Ranking nanobody variants against a DciA family protein

The target is a DciA family protein from Burkholderiales, with the sequence: MSITLKTPMNMQQAMHGSPMLAQLMRMAEETRACMAVIRPLLPAALRGAVRPGPMQDGTWCLLIAHTAAAAKLRQLAPALLAALRAKGHEVQTLRFKVQPPPDSKIQEKTRWP

The starting nanobody, numbered sequentially and not by an antibody scheme, is: EVQLLESGGGEVQPGGSLRLSCAASGFTVSDDPMSWYRQAPGKQREWVSVIFEGGSIYYAESVKGRFTISRDNAKNTLYLQMSSLRAEDTAVYYCARIRDTEWTITLLSWGQGTLVTVKP

Every structure and outcome below reflects how a prediction model sees the interface, and none is a laboratory measurement.

The first candidate puts leucine in place of the binder's Val50, a CDR2 residue that rests against Pro78 in a target helix. Should the binder carry this swap, its predicted affinity will fall far below that of the starting design, which remains the baseline until a candidate improves on it. The model can no longer place the binder with confidence, suggesting that there is little spare room beside Pro78.

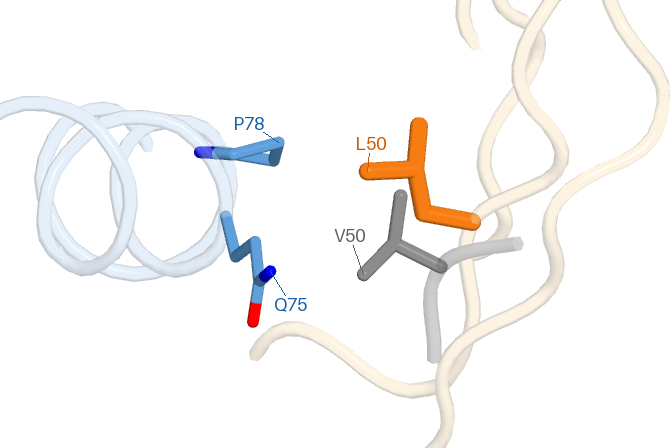
Leucine in place of Val50 near target Gln75 and Pro78, with the old side chain gray, the new one orange and target residues blue. Dashes in these pictures mark polar contacts in a single prediction; the text goes by what most predictions agree on, which may be fewer bonds.

Next comes leucine in place of Thr104, in CDR3, where the threonine lies against Thr93 and Arg95 of a target strand. With this swap, the computed affinity drops sharply, and no reliable complex emerges. A larger, purely hydrophobic side chain is probably a poor partner for these polar neighbors.

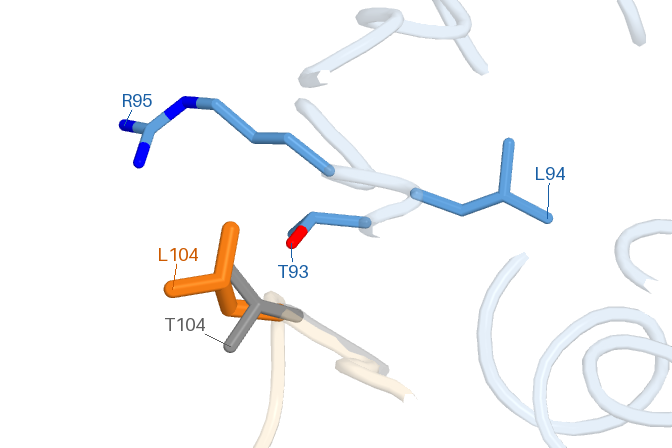
Leucine in place of Thr104, with target Thr93, Leu94 and Arg95.

Two residues along, the binder's Thr106 touches target Gln92 and Thr93 and forms a hydrogen bond to the latter. Glutamine in its place yields a binder predicted to grip far less firmly than the baseline. Its position on the target is uncertain. Glutamine can also form hydrogen bonds, but its polar group may reach too far to meet Thr93.

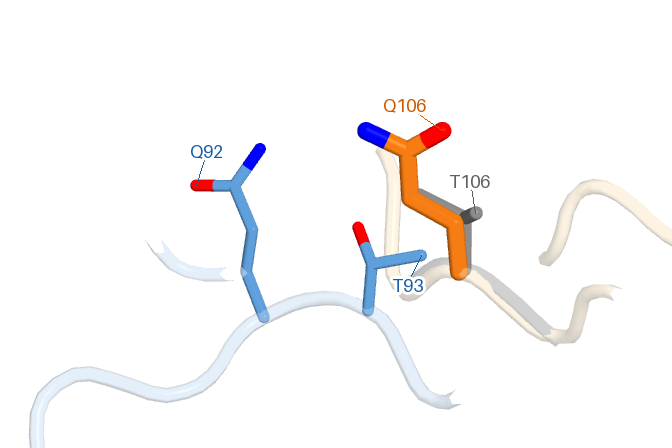
Glutamine in place of Thr106, with target Gln92 and Thr93.

Another CDR3 candidate has phenylalanine in place of Leu107, whose backbone hydrogen-bonds to Gln92 in a target loop. Should the binder carry this ring, its expected affinity will fall steeply. The model finds no convincing arrangement. Backbone bonds alone do not explain a side-chain preference, though the extra bulk might push the main chain out of position.

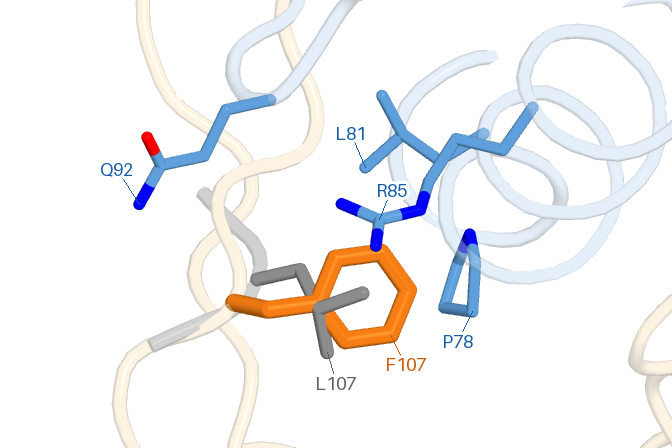
Phenylalanine in place of Leu107, laid onto the baseline pose, with target Pro78, Leu81, Arg85 and Gln92.

Valine in place of Thr106 revisits the residue that touches target Gln92 and bonds to Thr93. With valine, the predicted affinity falls a long way, and the binding geometry is left unresolved. Valine has nearly the shape of threonine, with a methyl group for the hydroxyl, so the result points to the hydroxyl and its hydrogen bond as the important feature.

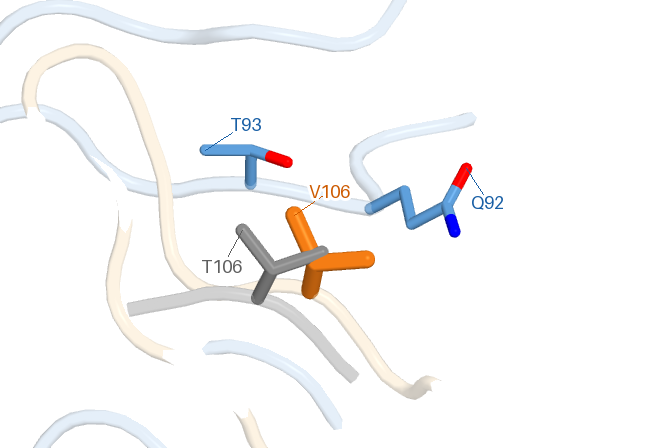
Valine in place of Thr106, laid onto the baseline pose, with target Gln92 and Thr93.

In CDR2, Tyr58 both leans on and hydrogen-bonds to Gln75 of the target helix. Arginine in place of Tyr58 yields a binder predicted to hold the target more firmly, and this becomes the baseline. The arginine still touches Gln75 but lacks the hydrogen bond, so the contacts do not account for the gain.

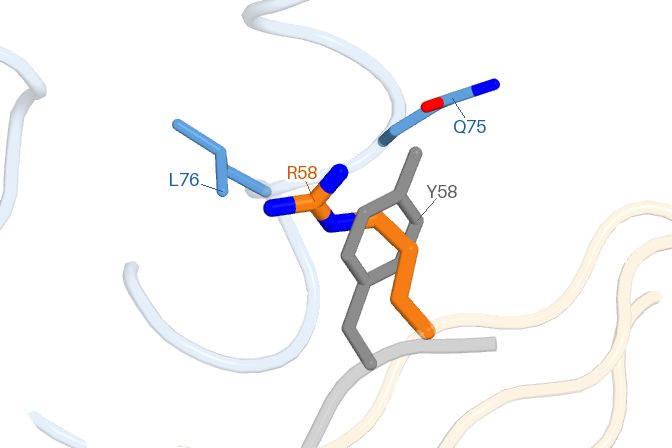
Arginine in place of Tyr58, with target Gln75 and Leu76.

With Arg58 retained, the next candidate puts phenylalanine in place of Ile105. This CDR3 isoleucine nestles among target Arg74, Ala77 and Phe96, while its backbone pairs with that of Leu94. Should the binder carry the swap, its modelled affinity will fall greatly. No dependable structure results, perhaps because the ring is too large for the space between the target's helix and strand.

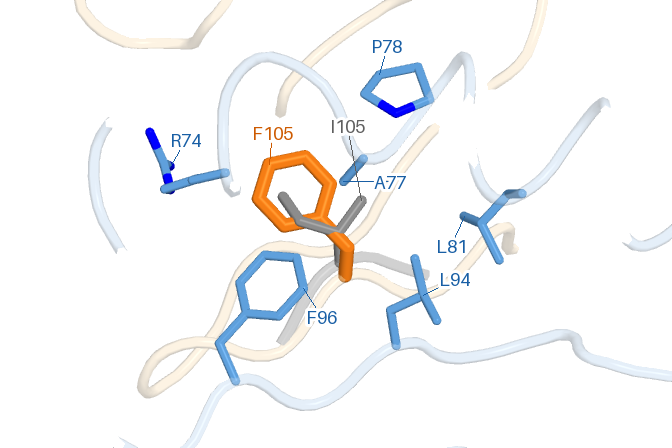
Phenylalanine in place of Ile105, with target Arg74, Ala77, Pro78, Leu81, Leu94 and Phe96.

Serine in place of Thr104 removes a methyl group from the binder residue lying against target Thr93 and Arg95. With serine, the predicted affinity falls, and the model is unsure where the binder sits. Threonine's branched side chain favors an extended backbone, so the swap may cost both some contact and some stiffness.

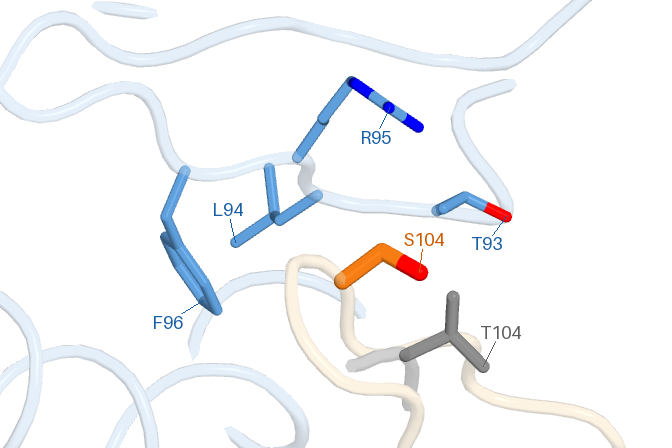
Serine in place of Thr104, with target Thr93, Leu94, Arg95 and Phe96.

Tyrosine in place of Val50 brings an aromatic ring to the CDR2 position facing target Pro78. It yields a binder expected to grip less firmly than the baseline. The binder shifts, and Tyr50 touches and hydrogen-bonds to target Trp112. In the framework, Tyr37, Gln44 and Trp47 pick up contacts with target Pro78, Leu41 and Gln75, respectively. However, Tyr37 loses its hydrogen bond to the Pro78 backbone and its contact with Ala82, and Gln44 no longer rests against Ala86. The ring apparently forces a different fit whose gains do not repay its losses.

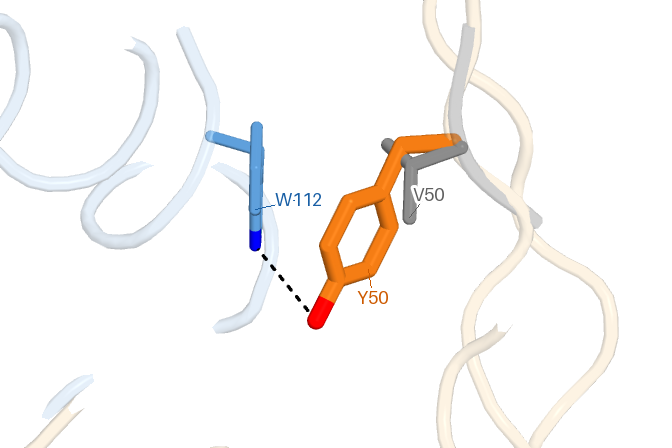
Tyrosine in place of Val50, with target Trp112 and the baseline binder laid onto the candidate's pose.

Glutamine in place of Val50 offers target Pro78 a flexible, polar neighbor. Should the binder carry it, the computed affinity will drop heavily. The model settles on no trustworthy placement. Leucine, tyrosine and glutamine differ in chemistry but are all larger than valine, which makes size the likeliest common problem.

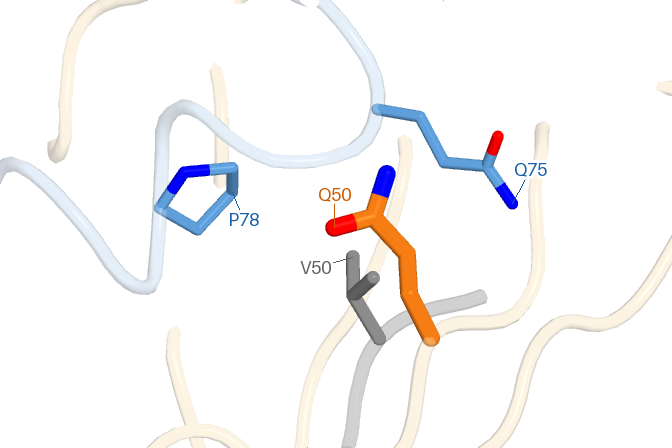
Glutamine in place of Val50, with target Gln75 and Pro78.

The next swap is aspartate in place of Trp103, a CDR3 residue that meets the target through a main-chain hydrogen bond with Phe96. With aspartate, the predicted affinity rises greatly, and the baseline now carries both Arg58 and Asp103. The backbone bond survives, and the new side chain lies against target Arg95 and forms a salt bridge with it. The gain probably comes from giving that positive charge a negative partner.

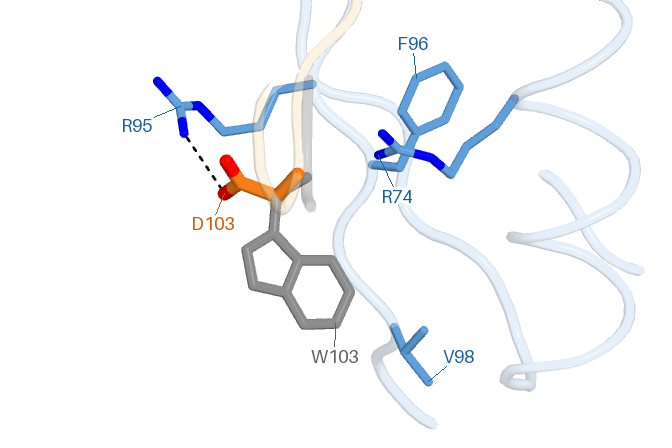
Aspartate in place of Trp103, with target Arg74, Arg95, Phe96 and Val98.

Phenylalanine in place of Ile105 returns on this baseline, where the isoleucine touches target Ala77 and Phe96 and pairs with the Leu94 backbone. The swap yields a binder predicted to grip far less firmly. This time the model does place it: the residue keeps those contacts and also reaches target Pro78 and Leu81. Elsewhere, binder Tyr37 loses its hydrogen bond to the Pro78 backbone, and binder Phe52 parts from Gln75. The ring seems to win local contact at the expense of the fit along the helix.

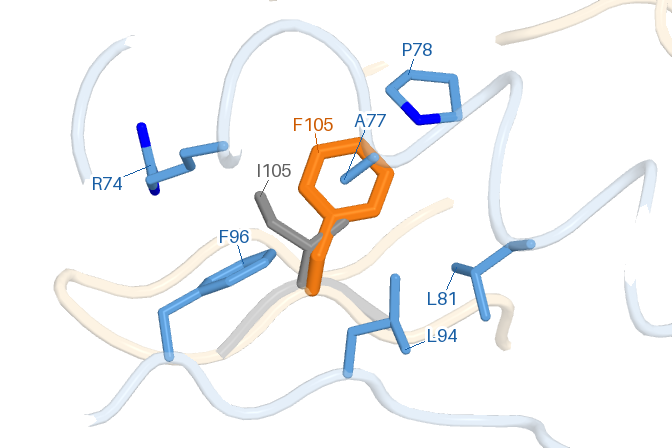
Phenylalanine in place of Ile105 in the Asp103 binder, with target Arg74, Ala77, Pro78, Leu81, Leu94 and Phe96.

Serine in place of Thr104 also recurs, with the threonine still touching target Thr93 and Arg95. Should the binder carry serine now, its predicted affinity will hold roughly steady, and the baseline keeps threonine. Serine stays against Arg95 but gives up Thr93. The neighboring salt bridge from Asp103 may secure this stretch well enough to absorb a swap that is costly without it.

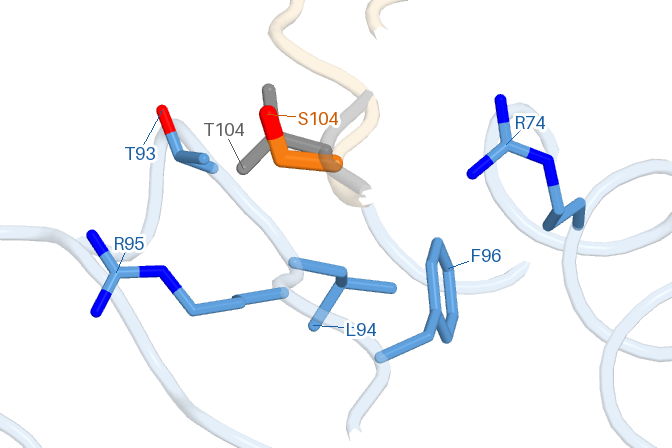
Serine in place of Thr104 in the Asp103 binder, with target Arg74 and Thr93 through Phe96.

Methionine in place of Asp103 puts a neutral side chain at the position that pairs with the charge of target Arg95 and the backbone of Phe96. With methionine, the modelled affinity falls. Only the backbone bond remains, as with tryptophan, which supports the inference that aspartate's advantage lies in its salt bridge.

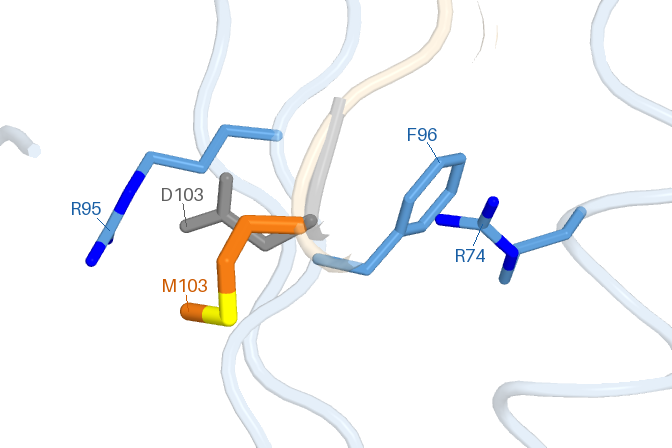
Methionine in place of Asp103, with target Arg74, Arg95 and Phe96.

The adjacent CDR3 residue, Glu102, hydrogen-bonds through its backbone to target Arg74. Tryptophan in its place yields a binder expected to hold on far more weakly than the baseline, with no well-defined complex. The backbone contact does not explain this by itself. The large ring may distort the loop, or the negative charge may be missed near the target's arginines.

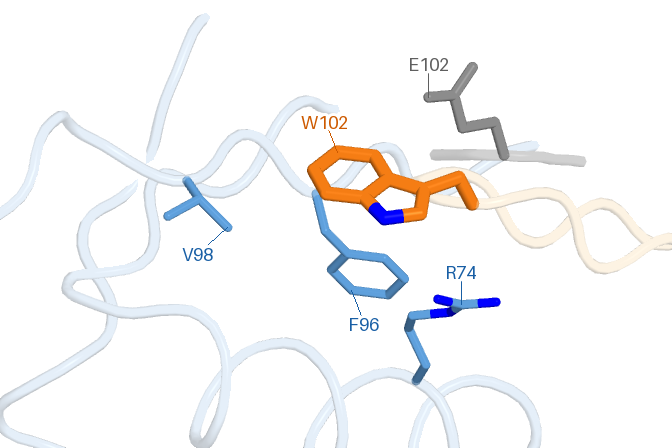
Tryptophan in place of Glu102, with target Arg74, Phe96 and Val98.

Tyrosine in place of Thr106 sets a different hydroxyl-bearing residue where threonine touches target Gln92 and bonds to Thr93. Should the binder carry tyrosine, its predicted affinity will fall sharply. The model cannot position it reliably. Taken with glutamine and valine, this suggests that the site needs a hydroxyl held close to the backbone.

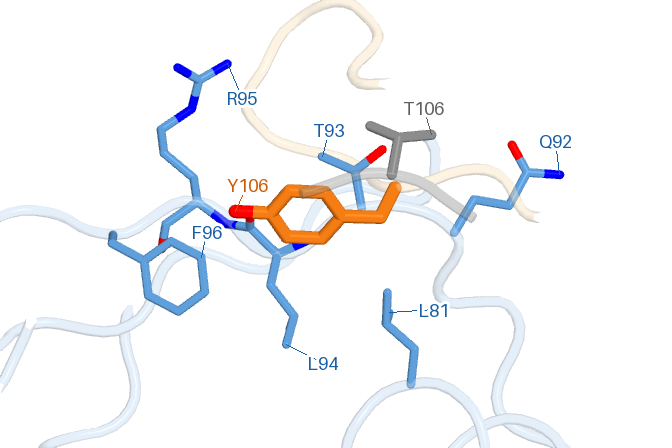
Tyrosine in place of Thr106, laid onto the baseline pose, with target Leu81 and Gln92 through Phe96.

Histidine in place of Ile98 alters a residue near the start of CDR3 that touches target Pro78. With histidine, the predicted affinity rises, and the swap joins the baseline. His98 touches the same proline, so the contacts leave the gain unexplained, although a flat aromatic ring may sit more favorably against the proline ring.

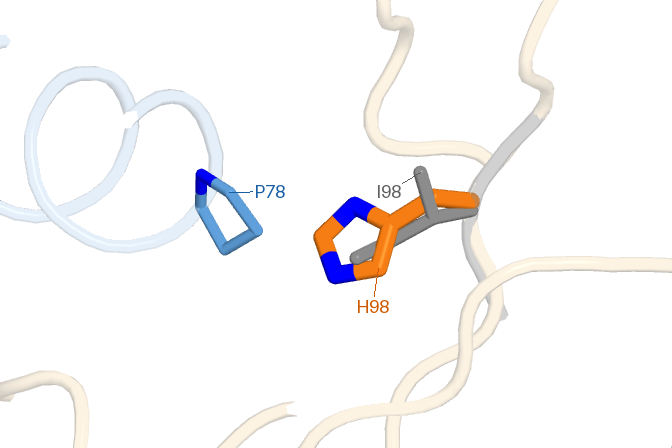
Histidine in place of Ile98, with target Pro78.

The best design of the series combines Arg58, His98 and Asp103. Its interface is confidently modelled, and it is predicted to bind far better than the starting nanobody. Its sequence is: EVQLLESGGGEVQPGGSLRLSCAASGFTVSDDPMSWYRQAPGKQREWVSVIFEGGSIRYAESVKGRFTISRDNAKNTLYLQMSSLRAEDTAVYYCARHRDTEDTITLLSWGQGTLVTVKP

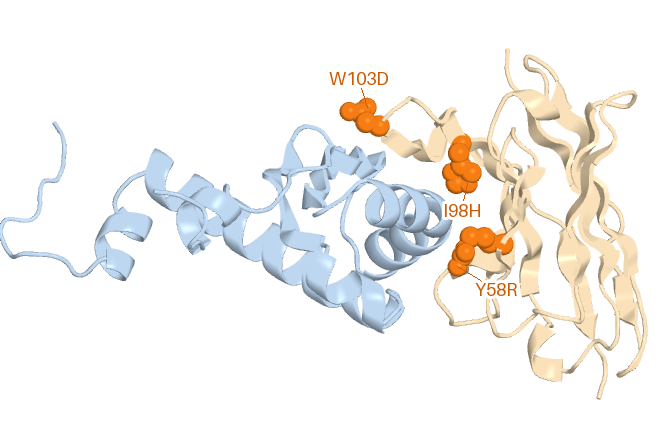
The whole final complex, with the target pale blue, the binder pale orange and the side chains that differ from the start as orange spheres.

The predictions favor a binder that runs CDR3 alongside the target's strand, with backbone hydrogen bonds from binder positions 103, 105 and 107 to target Phe96, Leu94 and Gln92. Acidic side chains suit the nearby arginines: binder Asp103 pairs with target Arg95, and Asp100 with Arg74. Along this stretch of the binder, the preferred residues are glutamate at 102, isoleucine at 105, threonine at 106 for its bond to target Thr93, and leucine at 107. Position 104 favors a small polar residue, with serine matching threonine only when Asp103 is present.

On the target helix, the predictions favor a close fit around Pro78, made by a compact valine at binder position 50 and histidine at 98, together with the aromatic Tyr37, Trp47 and Phe52, which are not varied here. Beside target Gln75, arginine at binder position 58 is preferred to tyrosine. The swaps to avoid are those that add bulk at binder positions 50, 102 or 104 through 107, remove the hydroxyl at 106, or give up the negative charge at 103.